# Mutations in a nanobody designed against a DUF6916 family protein

Target, a DUF6916 family protein from Paenibacillus barengoltzii: MSKQWGYTTAREWIGDSVLVHPEGEEALSLRLVKVIDKGAAGPYEQFSLLFSGAVDRFLRQGLYRVEHPSVGSALWMLVPVGQDEDGYVYEAAFSISKTAESSKREEKRV

Starting nanobody, numbered sequentially rather than by an antibody scheme: QVQLQESGGGLVQPGGSLRLSCAASGLISSINVMGWFRQAPGKEREFVAMITSKGNITDYADSVKGRFTISRDNGKNTVYLQMDSLKPEDTAVYYCAASTQLVGFFRSEGFYSSWGQGTQVTVSS

Predicted structure:
């Protein structure tokens, strides 16, 4: 039915844009450019999403509601980590407990 | 451990209103997000609404947006779901859920680590 949420499913959305909703500000669009495998930390799967965009707007580090056009809404901690030709680059780091079920999983990367 | 107890379900006519409550107890300081899911007969459990423990971020399923409102008390240990303009298709068991995760795809059941027993909402005749 639904895919397990994590590193593997996040890679399917590379290239998609997300809408970020800063509190009290206009929403802005960022594009998912990379998913970085950080490996496992005990019962936790760790990975990061890198987003790029918004050449003229800077987001401070913080927790944001983010809308993905194909998948829906998420809470992401966005940390500015650099700039590229499309604007500022942000990292959203995840550490997800695998206690629900199939704990960690050596997800294959292709 | 976090324990969740729902209340406020019942039978209501179409167009009516109900308010569900979810009281959290136990290790409540570890909760970052609380939400509501529902499961109608013969269907998969679906996301309804969520609120962060600070109360500053909320989101809703499209099917309930504009009709349902999630809120919380100042103490962070009770979350409410105000359901207005109820329709027969809102008939379901409503579950409260809590997550210790700060970030993630909060519409997914896997985001939540603690669940209540459920409370029945029936919208009929």
């Amino acid at each position: 039915m639904s895919k397990q949420w994590g590193y593997t499913t996040a890679r399917e959305w590379i290239g998609d844009s997300v809408l970020v909703h800063p509190e009290g500000e206009e929403a802005l669009s960022l594009r998912l450019v990379k998913v970085i495998d950080k490996g496992a930390a005990g019962p936790y799967e760790q990975f990061s999403l890198l987003f790029s965009g918004a050449v003229d707007r800077f987001l401070r580090q913080g927790l944001y509601r983010v809308e993905h056009p194909s998948v829906g809404s998420a809470l992401w901690m966005l940390v500015p980590v650099g700039q590229d030709e499309d604007g500022y680059v942000y990292e959203a780091a995840f550490s997800i407990s695998k206690t629900a079920e199939s704990s960690k999983r050596e997800e294959k990367r292709v | 451990q976090v324990q969740l107890q729902e209340s406020g379900g019942g039978l209501v006519q179409p167009g009516g209103s109900l308010r569900l409550s979810c009281a959290a107890s136990g290790l409540i300081s570890s909760i970052n997000v609380m939400g509501w899911f529902r499961q109608a007969p013969g269907k998969e459990r679906e996301f309804v609404a969520m609120i962060t423990s600070k109360g500053n971020i909320t989101d809703y399923a499209d099917s309930v947006k504009g009709r349902f409102t999630i809120s919380r008390d100042n103490g962070k240990n009770t979350v409410y779901l105000q359901m207005d303009s109820l329709k027969p298709e809102d008939t379901a068991v409503y579950y409260c859920a809590a997550s210790t995760q700060l970030v993630g795809f909060f519409r997914s059941e896997g985001f939540y680590s603690s669940w209540g027993q459920g409370t029945q909402v029936t919208v009929s005749s």

All structures were computed, and every binding outcome is a prediction from a modelled interface rather than a measurement.

## 1. Mutant G104Y

G104, in the nanobody's CDR3, formed a backbone-to-backbone hydrogen bond with L75, on a strand of the target. Under G104Y, interaction with the target was predicted to be disfavoured. The mutant could not be placed reliably, perhaps because such close backbone pairing left no room for a ring. The starting design remained the parent sequence.

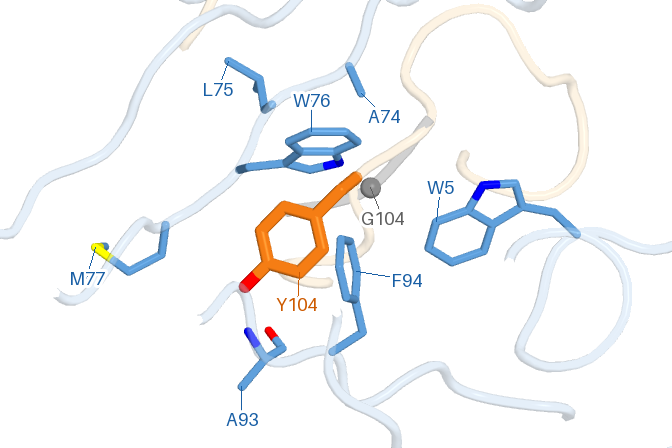
G104Y laid onto the parent pose near target W5, L75, W76 and F94, with the old side chain gray, the new one orange and target residues blue. The close-ups each come from a single predicted structure, whose polar contacts are dashed; the discussion ignores those that don't recur across predictions.

## 2. Mutant T52Y/L102I

T52 in CDR2 lay against target L75, and L102 in CDR3 against target L63. Relative to the parent sequence, T52Y/L102I was predicted to bind more weakly and was dropped. Its binding mode was uncertain. The larger tyrosine or the β-branched isoleucine may have disturbed this hydrophobic patch, but their effects could not be separated.

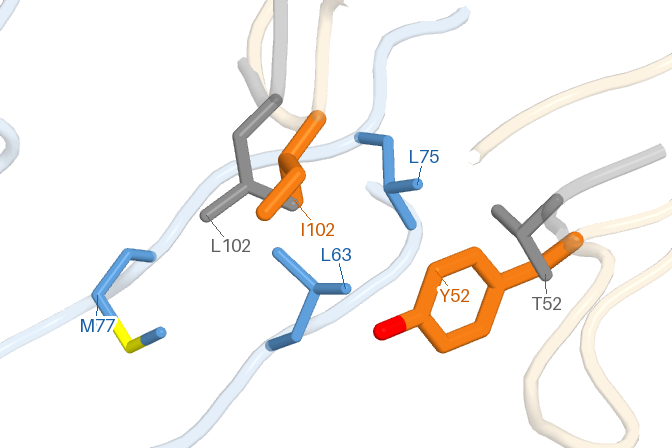
T52Y/L102I with target L63, L75 and M77.

## 3. Mutant F106L

The CDR3 residue F106 covered target S73, A74 and L75. With F106L, the modelled association seemed to deteriorate, and phenylalanine was kept. No dependable pose emerged. Leucine preserved hydrophobicity, so the site probably needed the flat face or longer reach of an aromatic ring.

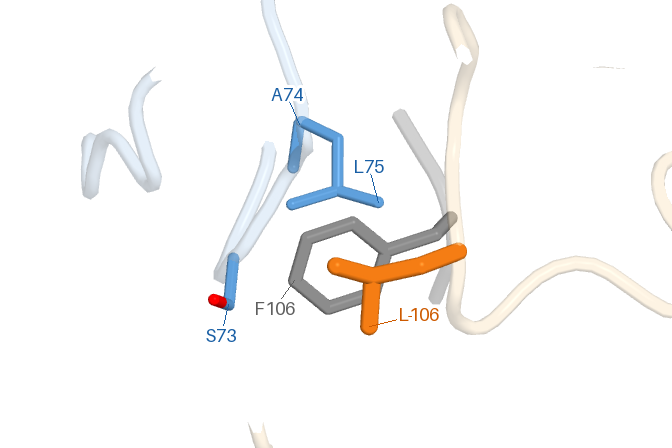
F106L with target S73, A74 and L75.

## 4. Mutant V103F

V103 in CDR3 sat among target L75, W76, M77 and F94. V103F was a predicted loss for binding and was not retained. The model did not settle on a complex. Although the surroundings were hydrophobic, a rigid phenyl ring may have been too bulky for the space beside the paired backbones.

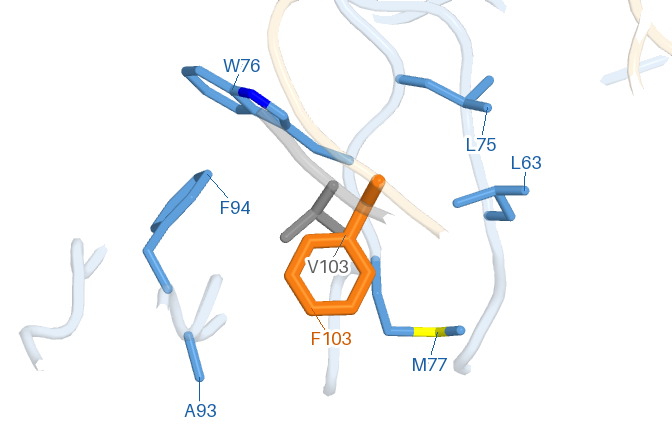
V103F with target L75, W76, M77 and F94.

## 5. Mutant G104L

G104L again replaced the glycine whose backbone bonded to target L75. Interaction was computed to be less favourable, leaving the parent sequence unchanged. As with tyrosine, the pose was unreliable. The two results suggested that position 104 needed either the small size of glycine or its backbone freedom.

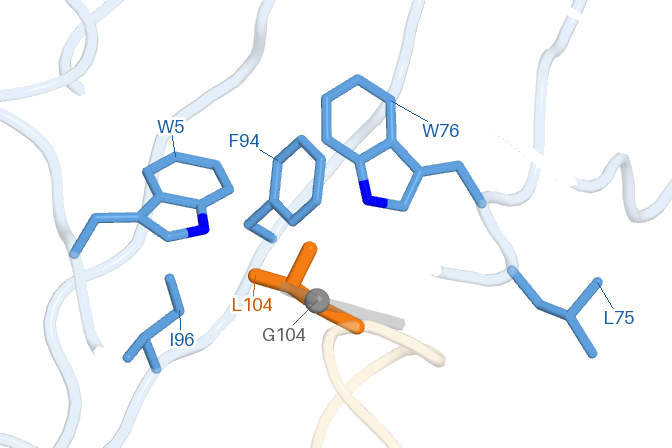
G104L with target W5, L75, W76 and F94.

## 6. Mutant T52L/D59L

In CDR2, T52 touched target L75, while D59 lay against target R65, formed a salt bridge with it and hydrogen-bonded to target S73. Predicted binding of T52L/D59L was weaker than that of the parent sequence, which was kept. The complex was poorly defined. Leucine could supply neither polar interaction of D59, a plausible cost, although crowding at position 52 may also have contributed.

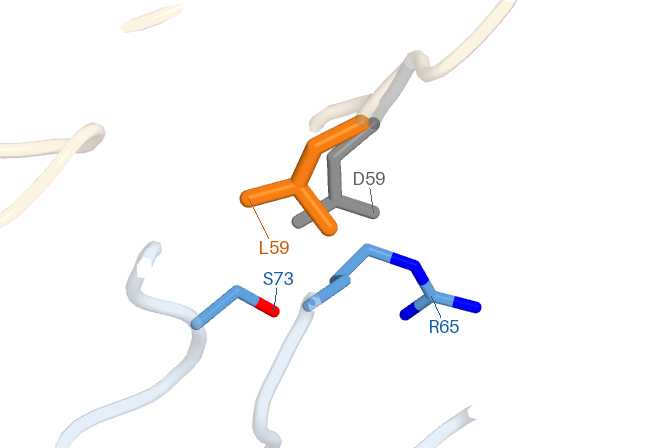
D59L, from the double mutant laid onto the parent pose, with target R65 and S73.

## 7. Mutant S108D

S108 in CDR3 had no stable contact with the target. With S108D, the modelled association appeared to improve, and this mutant became the parent sequence. D108 only grazed target M1 and S2, and D59 lost its hydrogen bond to target S73. These contacts hardly explained the gain, though the carboxylate may have been attracted to the positive charge around the target's N-terminus and K3.

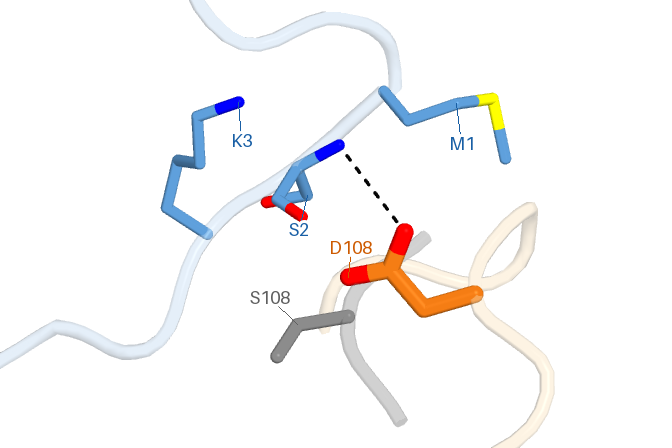
S108D with target M1, S2 and K3.

## 8. Mutant F106L with D108 present

In the new parent sequence, F106 contacted target R65 as well as S73, A74 and L75. Here F106L was a large predicted loss for binding and was discarded. Again no trustworthy pose was found, supporting the inference that an aliphatic side chain could not stand in for the ring.

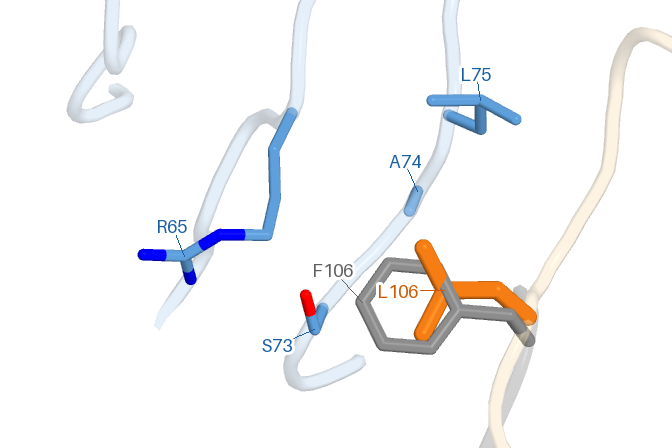
F106L with target R65, S73, A74 and L75.

## 9. Mutant F106Y

F106Y added a hydroxyl to the ring lying over target R65, S73, A74 and L75. Under this mutation, interaction was predicted to be favoured, and it joined S108D in the parent sequence. Y106 kept the same partners, while D59 came close to the like-charged target E67. The contacts gave no clear cause for the gain. Tyrosine did preserve the ring that leucine lacked, and its polar tip may have suited the neighbouring arginine and serine.

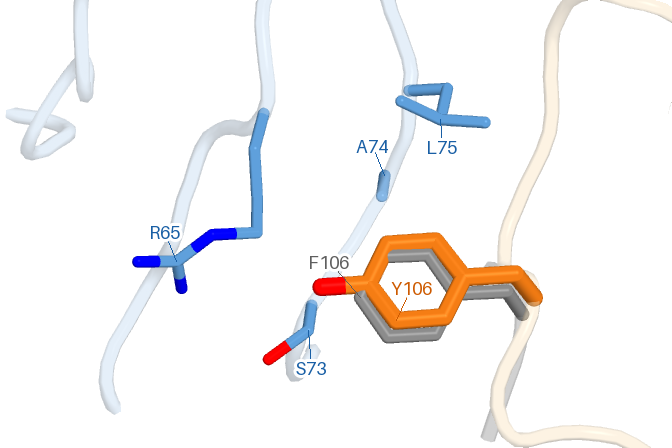
F106Y with target R65, S73, A74 and L75.

## 10. Mutant V33I/L102I

V33 in CDR1 only brushed target L75, and L102 rested on target L63. Compared with the parent sequence, V33I/L102I had weaker predicted binding and was set aside. I33 packed against target L75 and I102 still reached target L63, but T52 lost its contact with that same L75. The added bulk at position 33 may have displaced a neighbour, although L102I could equally have been responsible.

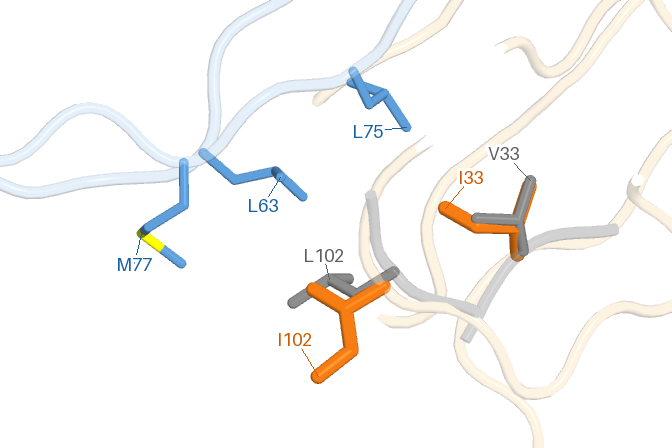
V33I/L102I with target L63, L75 and M77.

## 11. Mutant G55Y

G55 in CDR2 made no persistent contact with the target. With G55Y, the computed association seemed to worsen, so glycine stayed. Y55 reached target L63, but the nanobody's I57 came away from target R65. Replacing a flexible glycine may have reshaped the loop at a cost that the new contact did not repay.

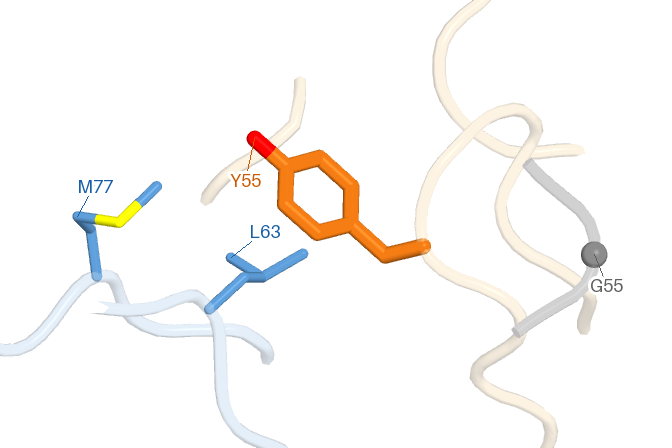
G55Y with target L63 and M77, the parent binder laid onto the mutant pose.

## 12. Mutant V103Q/F111Y

At this stage V103 packed against target W76, while F111, also in CDR3, had no steady partner on the target. V103Q/F111Y was a predicted gain for binding, and both mutations were carried forward. Q103 lay against target W76 and M77 and hydrogen-bonded to the backbone of target M77 and A93. Y111 made only glancing contact with target L75, from which T52 withdrew. A slender, flexible glutamine could plausibly satisfy backbone groups where phenylalanine had been too bulky, but neither mutation was tested alone.

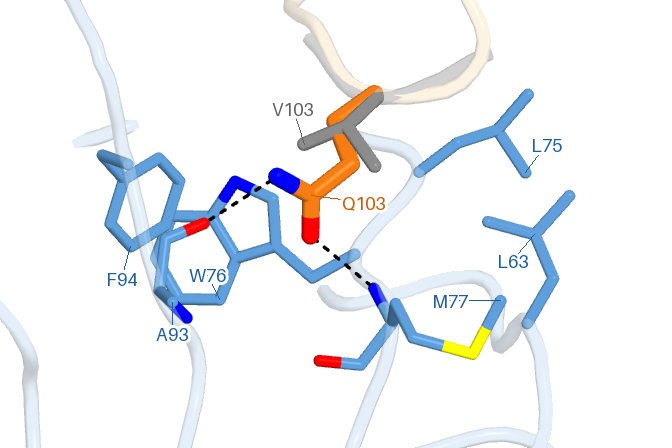
V103Q, from the double mutant, with target W76, M77, A93 and F94.

## 13. Mutant F105W

F105 in CDR3 contacted target W5, V71, A74, W76 and R105. Under F105W, the modelled interaction was favoured, and the mutation entered the parent sequence. W105 kept these partners except target R105 and added target K3, W13, G72 and S73. Elsewhere, D108 packed against target K3 and hydrogen-bonded to its backbone, T52 returned to target L75, and the nanobody's R107 lost a hydrogen bond to target S73. The larger indole probably filled this tryptophan-rich site more completely and may have steadied the target's N-terminal loop.

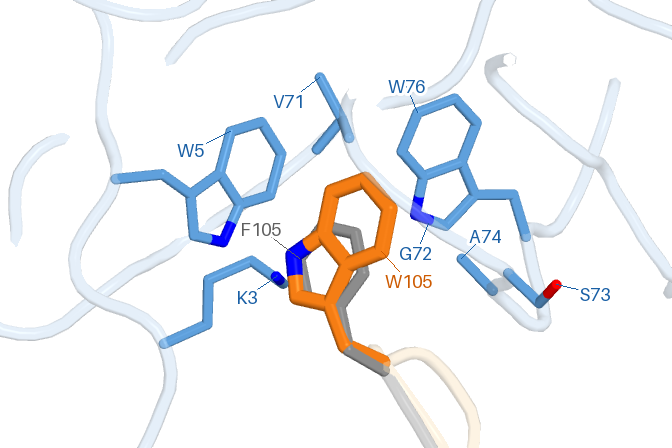
F105W with target K3, W5, V71, A74 and W76.

## 14. Mutant D59F

D59 packed against target R65 and formed a salt bridge with it, but also lay near the negatively charged target E67. Against the parent sequence, D59F was predicted to bind far more weakly and was rejected. No convincing complex was obtained. Together with the earlier mutant containing D59L, this suggested that pairing with the arginine mattered more than relieving repulsion from the glutamate, although the ring's bulk may have added to the penalty.

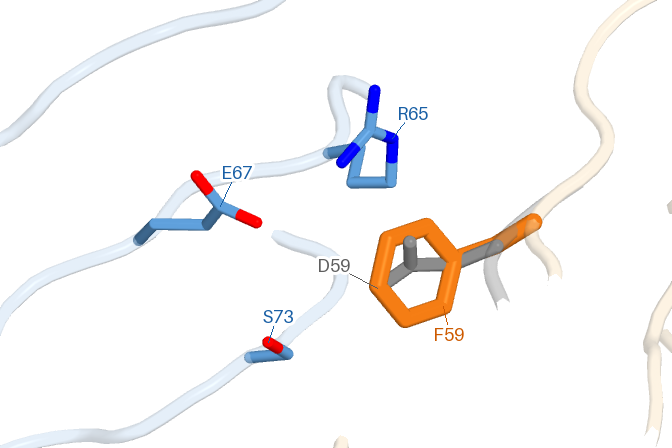
D59F with target R65, E67 and S73.

## 15. Mutant R107Q

R107 in CDR3 rested against target S73. With R107Q, the predicted association seemed to hold, and the parent sequence was left as it was. Q107 kept that contact and hydrogen-bonded to the serine's backbone. D59 was no longer close to target E67, but the nanobody's G110 lost its backbone hydrogen bond to target S2. These changes may have cancelled out, and a positive charge at position 107 appeared dispensable.

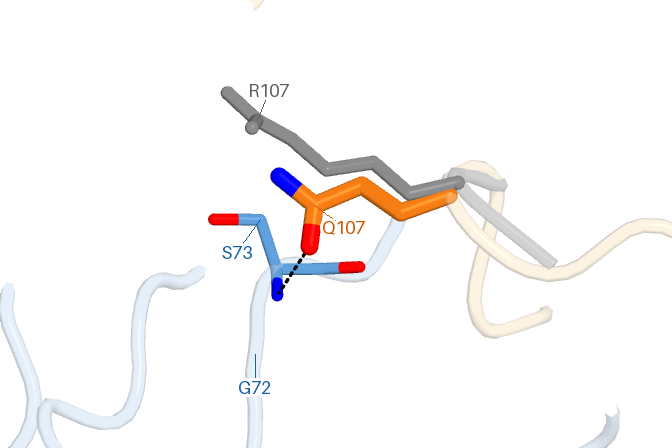
R107Q with target G72 and S73.

## 16. Mutant I57R/Y106L

I57 in CDR2 lay across target L63, R65 and L75, and Y106 covered target R65, S73, A74 and L75. I57R/Y106L was a large loss for predicted binding and was not adopted. Its placement on the target was uncertain. Leucine at position 106 had already been unfavourable on its own and might have accounted for the result. An arginine beside target R65 could have added repulsion, but that effect was not isolated.

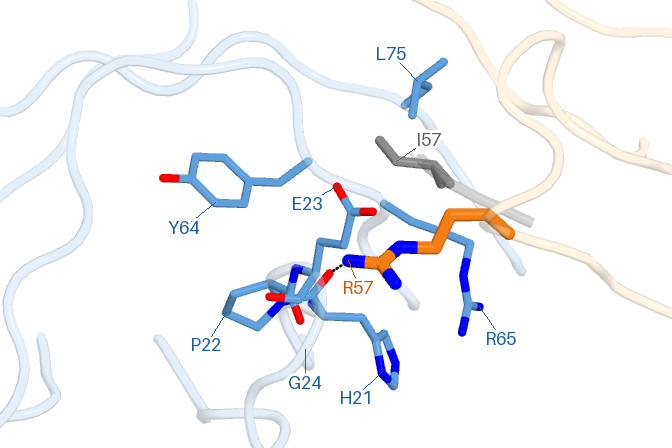
I57R, from the double mutant, with target E23, Y64, R65 and L75.

## 17. Mutant V33F

V33 still made only marginal contact with target L75. Under V33F, interaction was predicted to be disfavoured, and valine was retained. F33 packed against target L75, D108 gained contact with target S2, and Y111 hydrogen-bonded to target W5. However, both I57 and L102 lost contact with target L63. As in the mutant containing V33I, a larger residue here seemed to gain its own contact at the expense of existing packing.

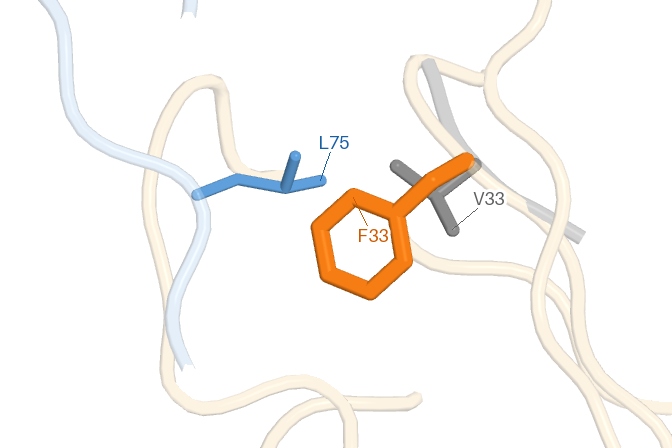
V33F with target L75.

## The final design and the target's preferences

The best design carried V103Q/F105W/F106Y/S108D/F111Y, all in CDR3. It had a confidently modelled interface and was predicted to bind far better than the starting nanobody.

Final sequence: QVQLQESGGGLVQPGGSLRLSCAASGLISSINVMGWFRQAPGKEREFVAMITSKGNITDYADSVKGRFTISRDNGKNTVYLQMDSLKPEDTAVYYCAASTQLQGWYRDEGYYSSWGQGTQVTVSS

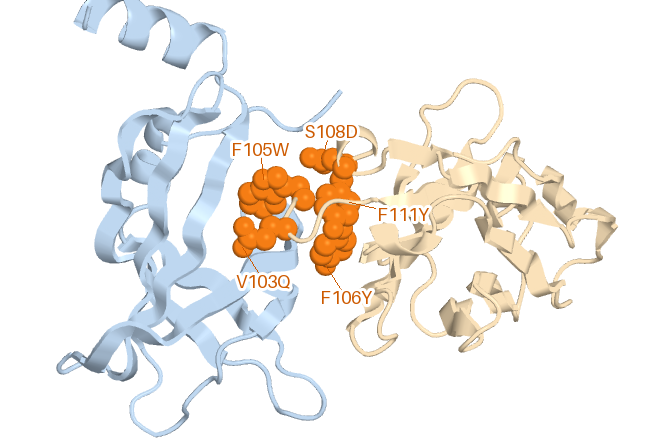
The final complex, with the target pale blue, the binder pale orange and side chains that differ from the start shown as orange spheres.

The predictions favoured a binder that paired its CDR3 backbone with the target's V71–M77 strand and laid aromatic rings alongside it. Glycine was preferred at position 104, opposite target L75. Tryptophan suited position 105, among target W5, W13 and W76, and position 106 called for a ring, preferably tyrosine, over target R65 and S73–L75. Glutamine at 103 reached the backbone of target M77 and A93, although its benefit was seen only together with F111Y.

Around this core, the models favoured aspartate at 59, facing target R65, and at 108, near target K3. Position 107 accepted arginine or glutamine. The nanobody's M50, T52, I57 and L102 covered the hydrophobic patch formed by target L63 and L75, and no mutant altering these residues improved predicted binding, though M50 was untested and the others were changed only in pairs.

The predictions argued against bulky residues at 104, phenylalanine at 103, leucine at 106 and a hydrophobic replacement for D59. They also discouraged enlarging V33 or G55, where new contacts came with the loss of established ones.